# Side-chain changes in a minibinder against a RES domain protein

The starting design is an 82-residue helical minibinder directed at a RES domain-containing protein from Pseudomonadota. All structures and binding outcomes here are computational predictions, not laboratory measurements.

Target sequence: MWRIATDAREYEADDLSGKGAEQTGGRWNRPGRPLVYAASTASLACLETVVHLNAGELPLNRFLVRIEVPAAVWQSRRLFAPADLPVGWSAIPEGKVSLDIGDAWLRTASSALLVVPSVIVPEECNVLINPLHADAAQIRAVKERPWTYDLRLA

Starting design: SRELRRFIRELRGIRRALEHEDPRPVARRFIRLLRRVGIDPGFVRTLQRLFRQLNAPQIEILVDLLAQALIWDAEEEIRRRQ

Predicted complex (target, then binder):
């Protein structure tokens, strides 16, 4: 699975601690809860990155990160299809529905991975990693490639 | 996996066309390719919305990045099936 991320001052793009989402929150976690957001495909990770930028901006100095998951850890994933989710999970901005689902999953620590629909492409999935789950130690991340462009080319 | 390899070749063709052709006609060709091979409709709709908001140099960069990501996804799927 795949993630687009930047090198930050305190952590690199391939960091799996969930500190970024812990600080800001996201659709599936409130601030204060560490969580790693990934996409099932590199193309979905790219598209979601672009959609979440400010209007008219393109990604600058990002890395494509490959996340490698052992088969046993993947097989233990919790999965929600769109039909399994209550109305409001896809709200923009994020609402209580998706936040409470993520919070319950993180608190119970029932799996290292949660598979959820992408709001942008509901036919495809995001994969969430609970960095505090015991099996998360078996997950590896590698900076596969830089995703860069030079604004002088615009 | 003949279909996936053909898709990769066509994506590489899109990337080569961007080096020499105007990005908007190439982006339309890219959309037609994605629809033909059955890329999820939500993906295609989102991409078309972005193309309406972006200028030609930005479209070139976006199409190039997405074509490369799709090539990697197709290559990964080929490896998974082996």
């Amino acid at each position: 699975m795949w993630r687009i991320a930047t090198d930050a001052r305190e952590y690199e793009a391939d960091d799996l601690s969930g500190k970024g989402a812990e600080q800001t929150g996201g659709r599936w976690n409130r601030p204060g809860r560490p969580l790693v957001y990934a996409a099932s495909t590199a193309s979905l990770a790219c598209l979601e990155t672009v959609v979440h930028l400010n209007a008219g901006e393109l990604p600058l100095n990002r890395f494509l990160v490959r996340i490698e998951v052992p088969a046993a850890v993947w097989q233990s994933r919790r999965l929600f299809a769109p039909a399994d989710l209550p109305v409001g999970w896809s709200a923009i901005p994020e609402g209580k529905v998706s936040l409470d689902i993520g919070d319950a999953w993180l608190r119970t620590a029932s799996s290292a991975l949660l598979v959820v629909p992408s709001v942008i492409v509901p036919e495809e999935c995001n994969v969430l990693i609970n960095p505090l789950h015991a099996d998360a130690a078996q997950i590896r991340a590698v900076k596969e490639r830089p995703w860069t462009y030079d604004l002088r080319l615009a | 996996s003949r279909e996936l390899r053909r898709f990769i070749r066509e994506l590489r063709g899109i990337r080569r066309a961007l080096e020499h052709e105007d990005p908007r006609p190439v982006a339309r060709r890219f959309i037609r390719l994605l629809r033909r091979v059955g890329i999820d409709p939500g993906f295609v709709r989102t991409l078309q919305r972005l193309f309406r908001q972006l200028n030609a140099p930005q479209i070139e960069i976006l199409v190039d990045l997405l074509a490369q990501a799709l090539i990697w996804d197709a290559e990964e799927e080929i490896r998974r099936r082996q």

The binder rests on the target mainly through helices 3 and 4. Its F43, T46, L62, L66, A69 and L70 line the target helix spanning A42 to V50, and its D73 hydrogen-bonds to the start of that helix. Binder I61, L65 and W72 face the target's C-terminal stretch around W147 and Y149.

Residues belong to the binder unless marked as the target's. Each mutant is made from, and compared with, the baseline, meaning the best design up to that point.

## The target helix around S43

D73→E makes predicted binding far weaker. Aspartate hydrogen-bonds to the backbone of target A42 and S43 and to the S43 side chain, as carboxylates often do at a helix's N-terminus. The mutant cannot be placed reliably, so a penalty for glutamate's extra length is only an inference.

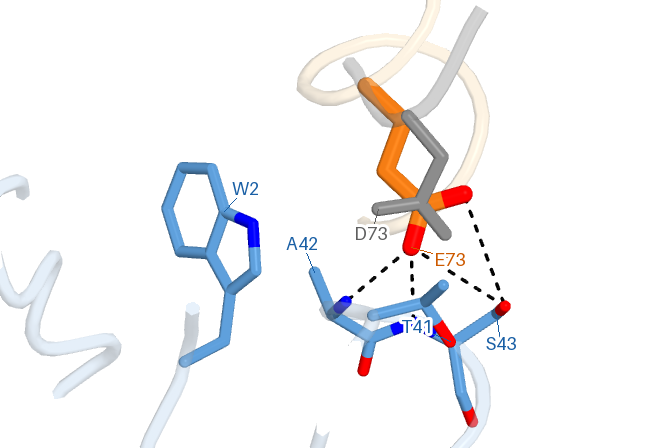
D73→E beside target W2, T41, A42 and S43, with the old side chain gray, the new one orange and target residues blue. The close-ups each come from a single predicted structure, whose polar contacts are dashed; the text goes by what most predictions agree on, which may be fewer bonds.

With F43→I, predicted affinity also falls steeply. The phenylalanine on helix 3 lies against target S43, L47 and V121, whereas the mutant has no dependable bound arrangement. A shorter, branched side chain probably cannot cover this patch as the ring does.

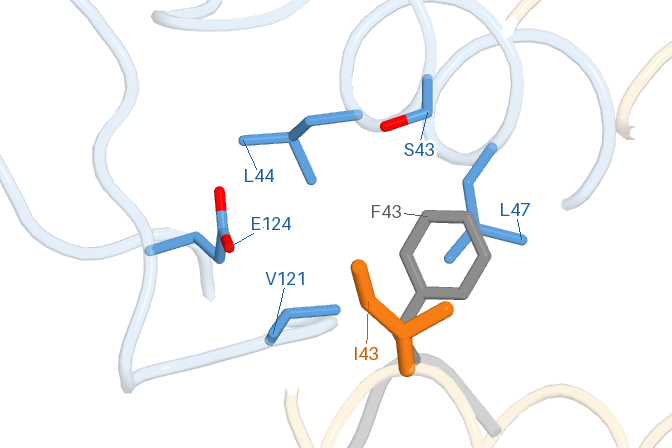
F43→I near target S43, L47 and V121.

## The flanking strands and loops

W72→I is favored by the calculation and becomes the baseline. The tryptophan on helix 4 contacts target L64, R145 and W147, while isoleucine meets target W2 and A42. The smaller hydrophobic group may let helix 4 settle more comfortably beside the target helix.

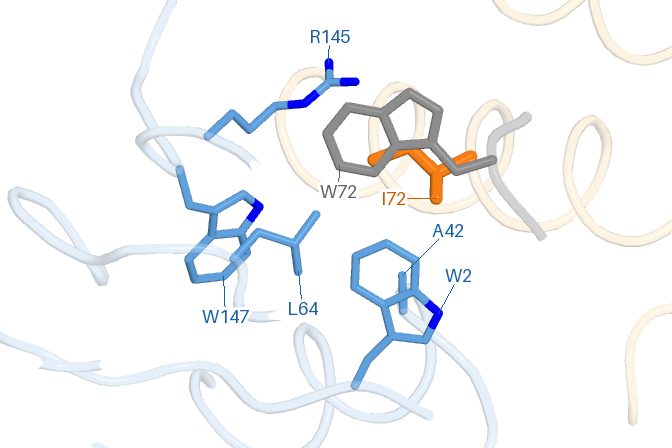
W72→I among target W2, A42, L64, R145 and W147.

E19→L + D40→P raises predicted affinity, and both changes are kept. On helix 1, L19 retains the contact with target L153 and adds target R152. In the loop before helix 3, proline stays against target E123 and E124 without placing a negative charge beside them. D64 also gains a hydrogen bond to the backbone of target D150. Better packing or reduced repulsion could contribute, but this mutant does not separate them.

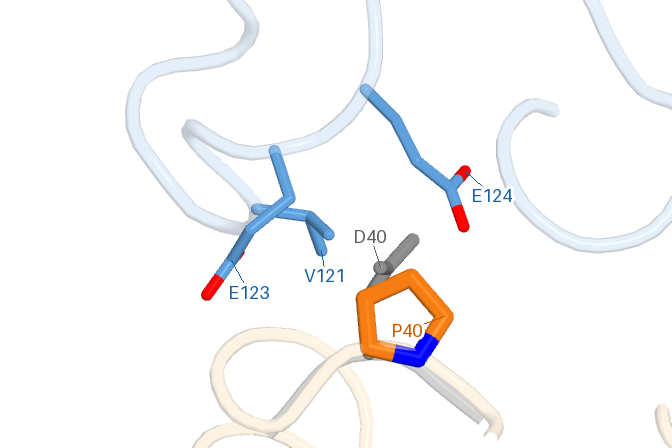
D40→P beside target V121, E123 and E124.

## The central contacts of helices 3 and 4

L54→M + D64→L + L65→G is expected to be a weaker binder. L65 lies along target W147, T148 and Y149, where glycine offers almost no contact. L64 reaches target Y149 and L151 but cannot hydrogen-bond to target D150, and loop residue M54 only grazes target V50. L19 and E60 also lose hold of target L153, suggesting a general loosening along the C-terminal stretch.

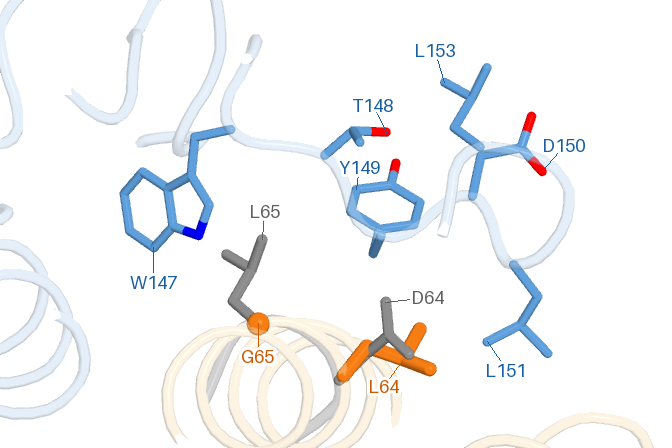
L65→G and D64→L along target W147 to L151 and L153.

F43→N + Q53→A + D73→L is strongly disfavored. No trustworthy complex emerges. The changes put a polar group at the largely hydrophobic F43 site and remove the hydrogen-bonding carboxylate at 73, while Q53 has no consistent contact to lose. The earlier single changes make positions 43 and 73 the likely causes.

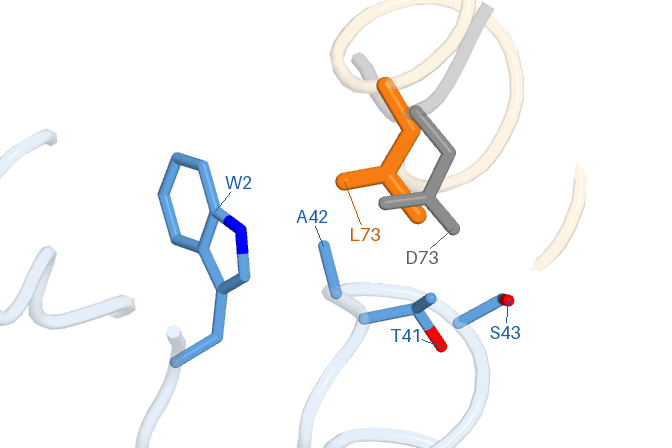
D73→L near target T41, A42 and S43, with the mutant overlaid on the earlier design's pose.

For L65→Y + D73→E, predicted binding is much weaker. Tyrosine keeps leucine's partners and adds target P59, and glutamate here reproduces aspartate's hydrogen bonds, so the local contacts do not explain the drop. Elsewhere, D64 loses its bond to target D150, L19 leaves target R152 and L66 leaves target L47. Since D73→E is very costly alone, accommodating the longer side chain may displace the binder.

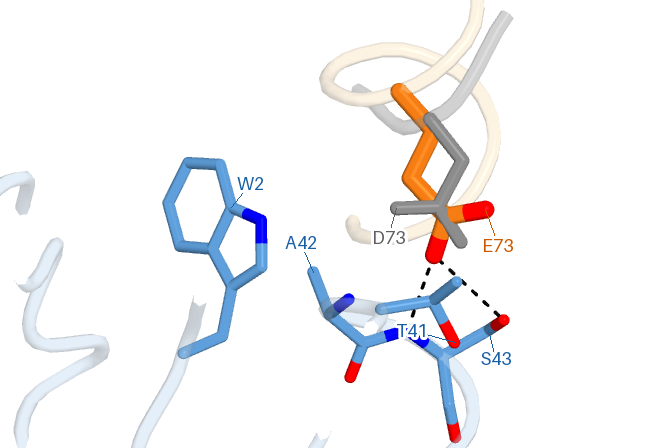
D73→E, in the double mutant, beside target T41, A42 and S43.

## The edge of helix 3 and the start of helix 4

L47→V + Q48→E leaves predicted affinity about level, and the baseline stands. Neither original helix 3 residue touches the target consistently. Valine picks up a contact with the target's own L47, to no evident benefit, and E48 remains uninvolved.

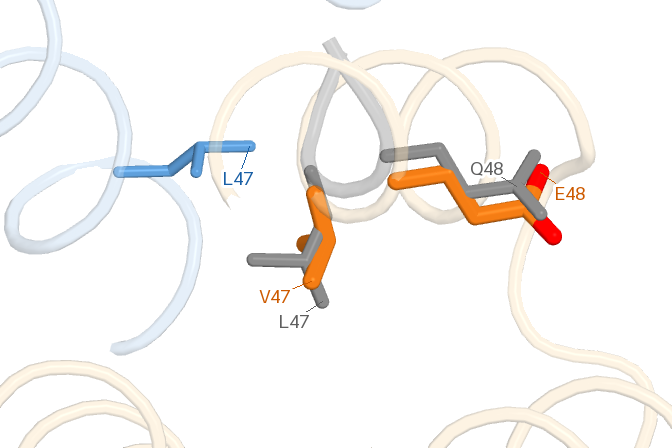
Binder changes L47→V and Q48→E, shown with target L47.

G13→Q + E60→R + L62→V gives stronger predicted binding, and all three changes enter the baseline. Position 13 on helix 1 stays off the interface. On helix 4, R60 and V62 keep their predecessors' partners, target L153 and V50 respectively. L50 now meets target V50 and I72 meets target R145, although Q68 loses a hydrogen bond to that arginine. A small adjustment of the fit is plausible, but no single change can take the credit.

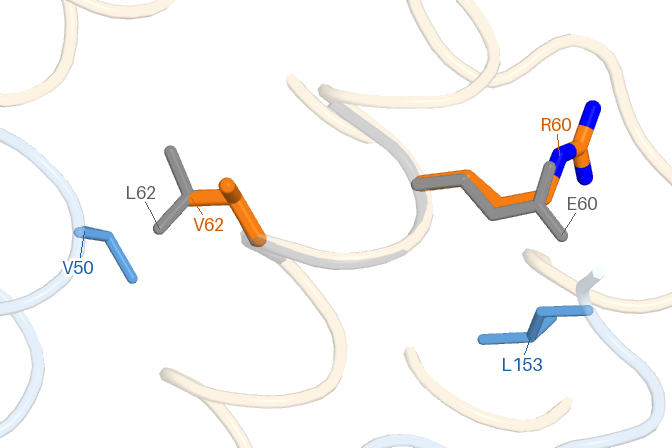
E60→R and L62→V with target L153 and V50.

The calculation is essentially indifferent to V37→Q + Q58→E, which is not retained. Position 37 on helix 2 has no lasting target contact with either residue. Q58 brushes target A55 and G56, and the firmer contact of glutamate with that alanine brings no apparent gain.

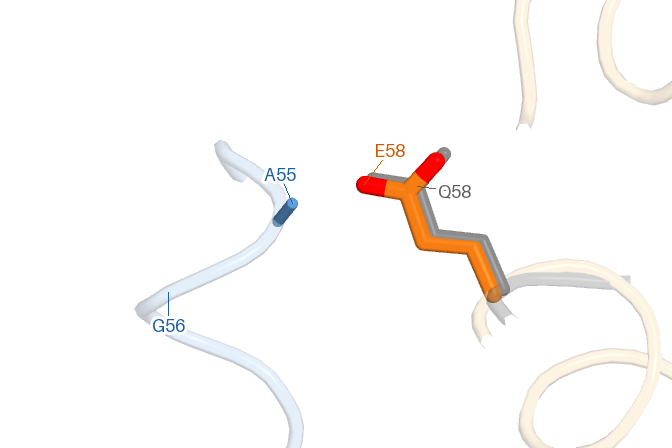
Q58→E next to target A55 and G56.

R60→M + A69→V is expected to bind about as well as the baseline, which stays in place. Methionine keeps the contact with target L153, suggesting that a positive charge is not essential at 60. V69 adds target C46 to alanine's partners, target A42 and S43. Binder L47 and Q58 gain contacts too, while I72 loses target A42, so the extra bulk appears merely tolerated.

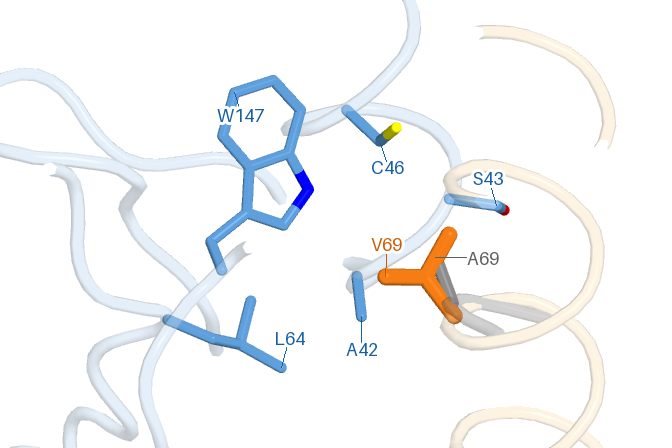
A69→V facing target A42, S43 and C46.

## The target's C-terminal stretch

With L19→F + P40→D, predicted binding is roughly unchanged, and neither change is kept. Phenylalanine contacts target D150 as well as R152 and L153, while aspartate restores the like charge near target E124. Either the effects offset each other or both are small, which cautions against attributing the earlier gain to charge removal alone.

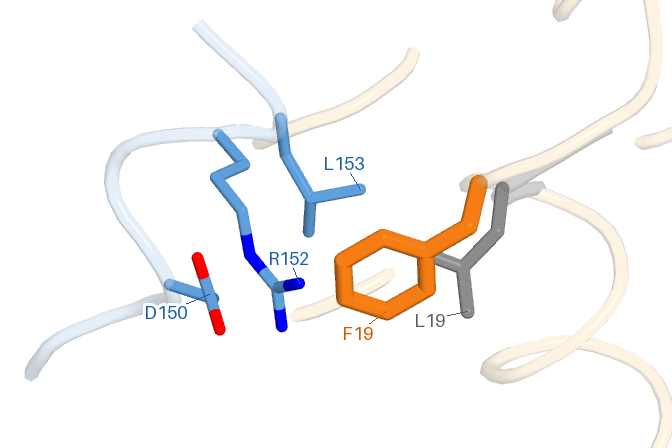
L19→F beside target D150, R152 and L153.

L65→K lowers predicted affinity. In this baseline, leucine touches target P59, W147, T148 and Y149. Lysine keeps the packing only with target W147, though it hydrogen-bonds to the backbone of target T148. D64 and Q68 lose their bonds to the target backbone, and new contacts at Q58 and I61 do not compensate. This largely nonpolar site seems poorly suited to a charged side chain.

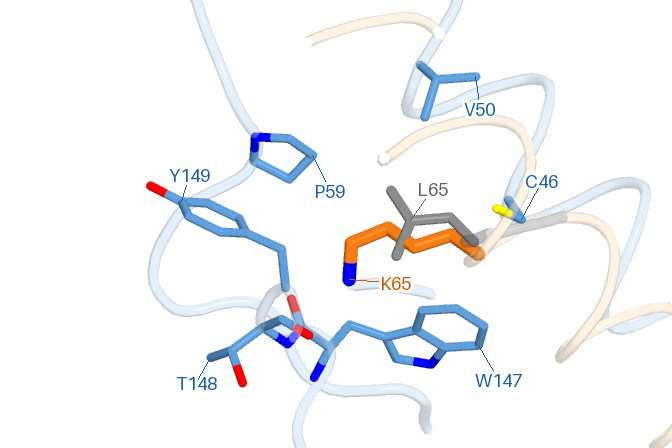
L65→K among target P59, W147, T148 and Y149.

P41→R + I61→F makes little difference to predicted binding and is set aside. Position 41 only skims target E123 in either form. F61 extends beyond isoleucine's partner, target Y149, to target L58, L153 and A154, but the broader contact yields no net advantage in this pair.

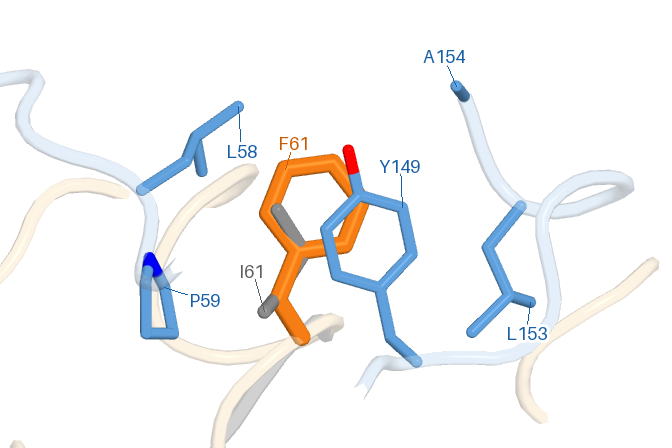
I61→F with target L58, Y149, L153 and A154.

L19→R + P41→D + L65→Y is disfavored by the calculation. Arginine trades leucine's packing against target R152 and L153 for glancing contacts, and D41 puts an acid at the fringe of target E123. Tyrosine keeps leucine's partners, adds target C46 and hydrogen-bonds to the backbone of target P59. Both mutants containing Y65 fare worse, but each carries other changes, so tyrosine's own effect is unresolved.

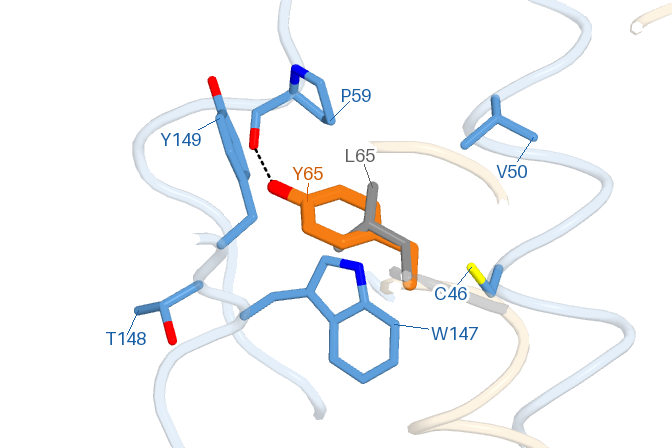
L65→Y among target C46, P59, W147, T148 and Y149.

## The far end of helix 4

For A69→G + D73→Y + E76→P, predicted affinity falls sharply. Glycine retains only light contact with the target helix, and tyrosine touches target T41 without any of aspartate's hydrogen bonds. Proline gives up both the contact with target W2 and the salt bridge to target R66, and may also distort helix 4. Any of these could contribute.

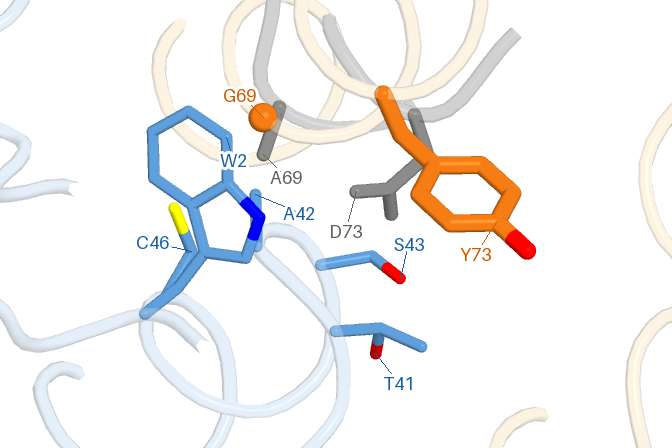
D73→Y and A69→G near target T41, A42, S43 and C46.

## The interface as a whole

The best design overall carries G13→Q + E19→L + D40→P + E60→R + L62→V + W72→I. It is expected to be a far stronger binder than the start, and its interface is modelled with confidence.

Final sequence: SRELRRFIRELRQIRRALLHEDPRPVARRFIRLLRRVGIPPGFVRTLQRLFRQLNAPQIRIVVDLLAQALIIDAEEEIRRRQ

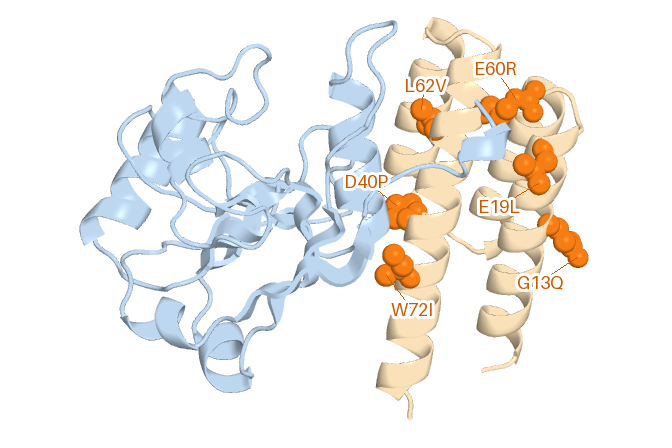
The final complex, with the target pale blue, the binder pale orange and side chains that differ from the start as orange spheres.

The predictions favor three anchors: a short carboxylate, D73, at the start of the target helix; an aromatic ring, F43, against target S43, L47 and V121; and a nonpolar side chain, L65, along target W147 to Y149. At position 72 they prefer isoleucine to tryptophan. Polar support comes from D64 and Q68, which bond to the target backbone, and from the salt bridge between E76 and target R66, though none is tested alone. L19, P40, R60 and V62 are favored only as members of combined changes.

The calculations argue against lengthening or removing the carboxylate at 73, replacing the ring at 43 with a smaller group, and putting lysine, or probably glycine, at 65. Mutants with larger hydrophobic residues at 19, 61 or 69 add contacts without raising predicted affinity, so a close fit at the anchors appears to matter more than extra contact around them.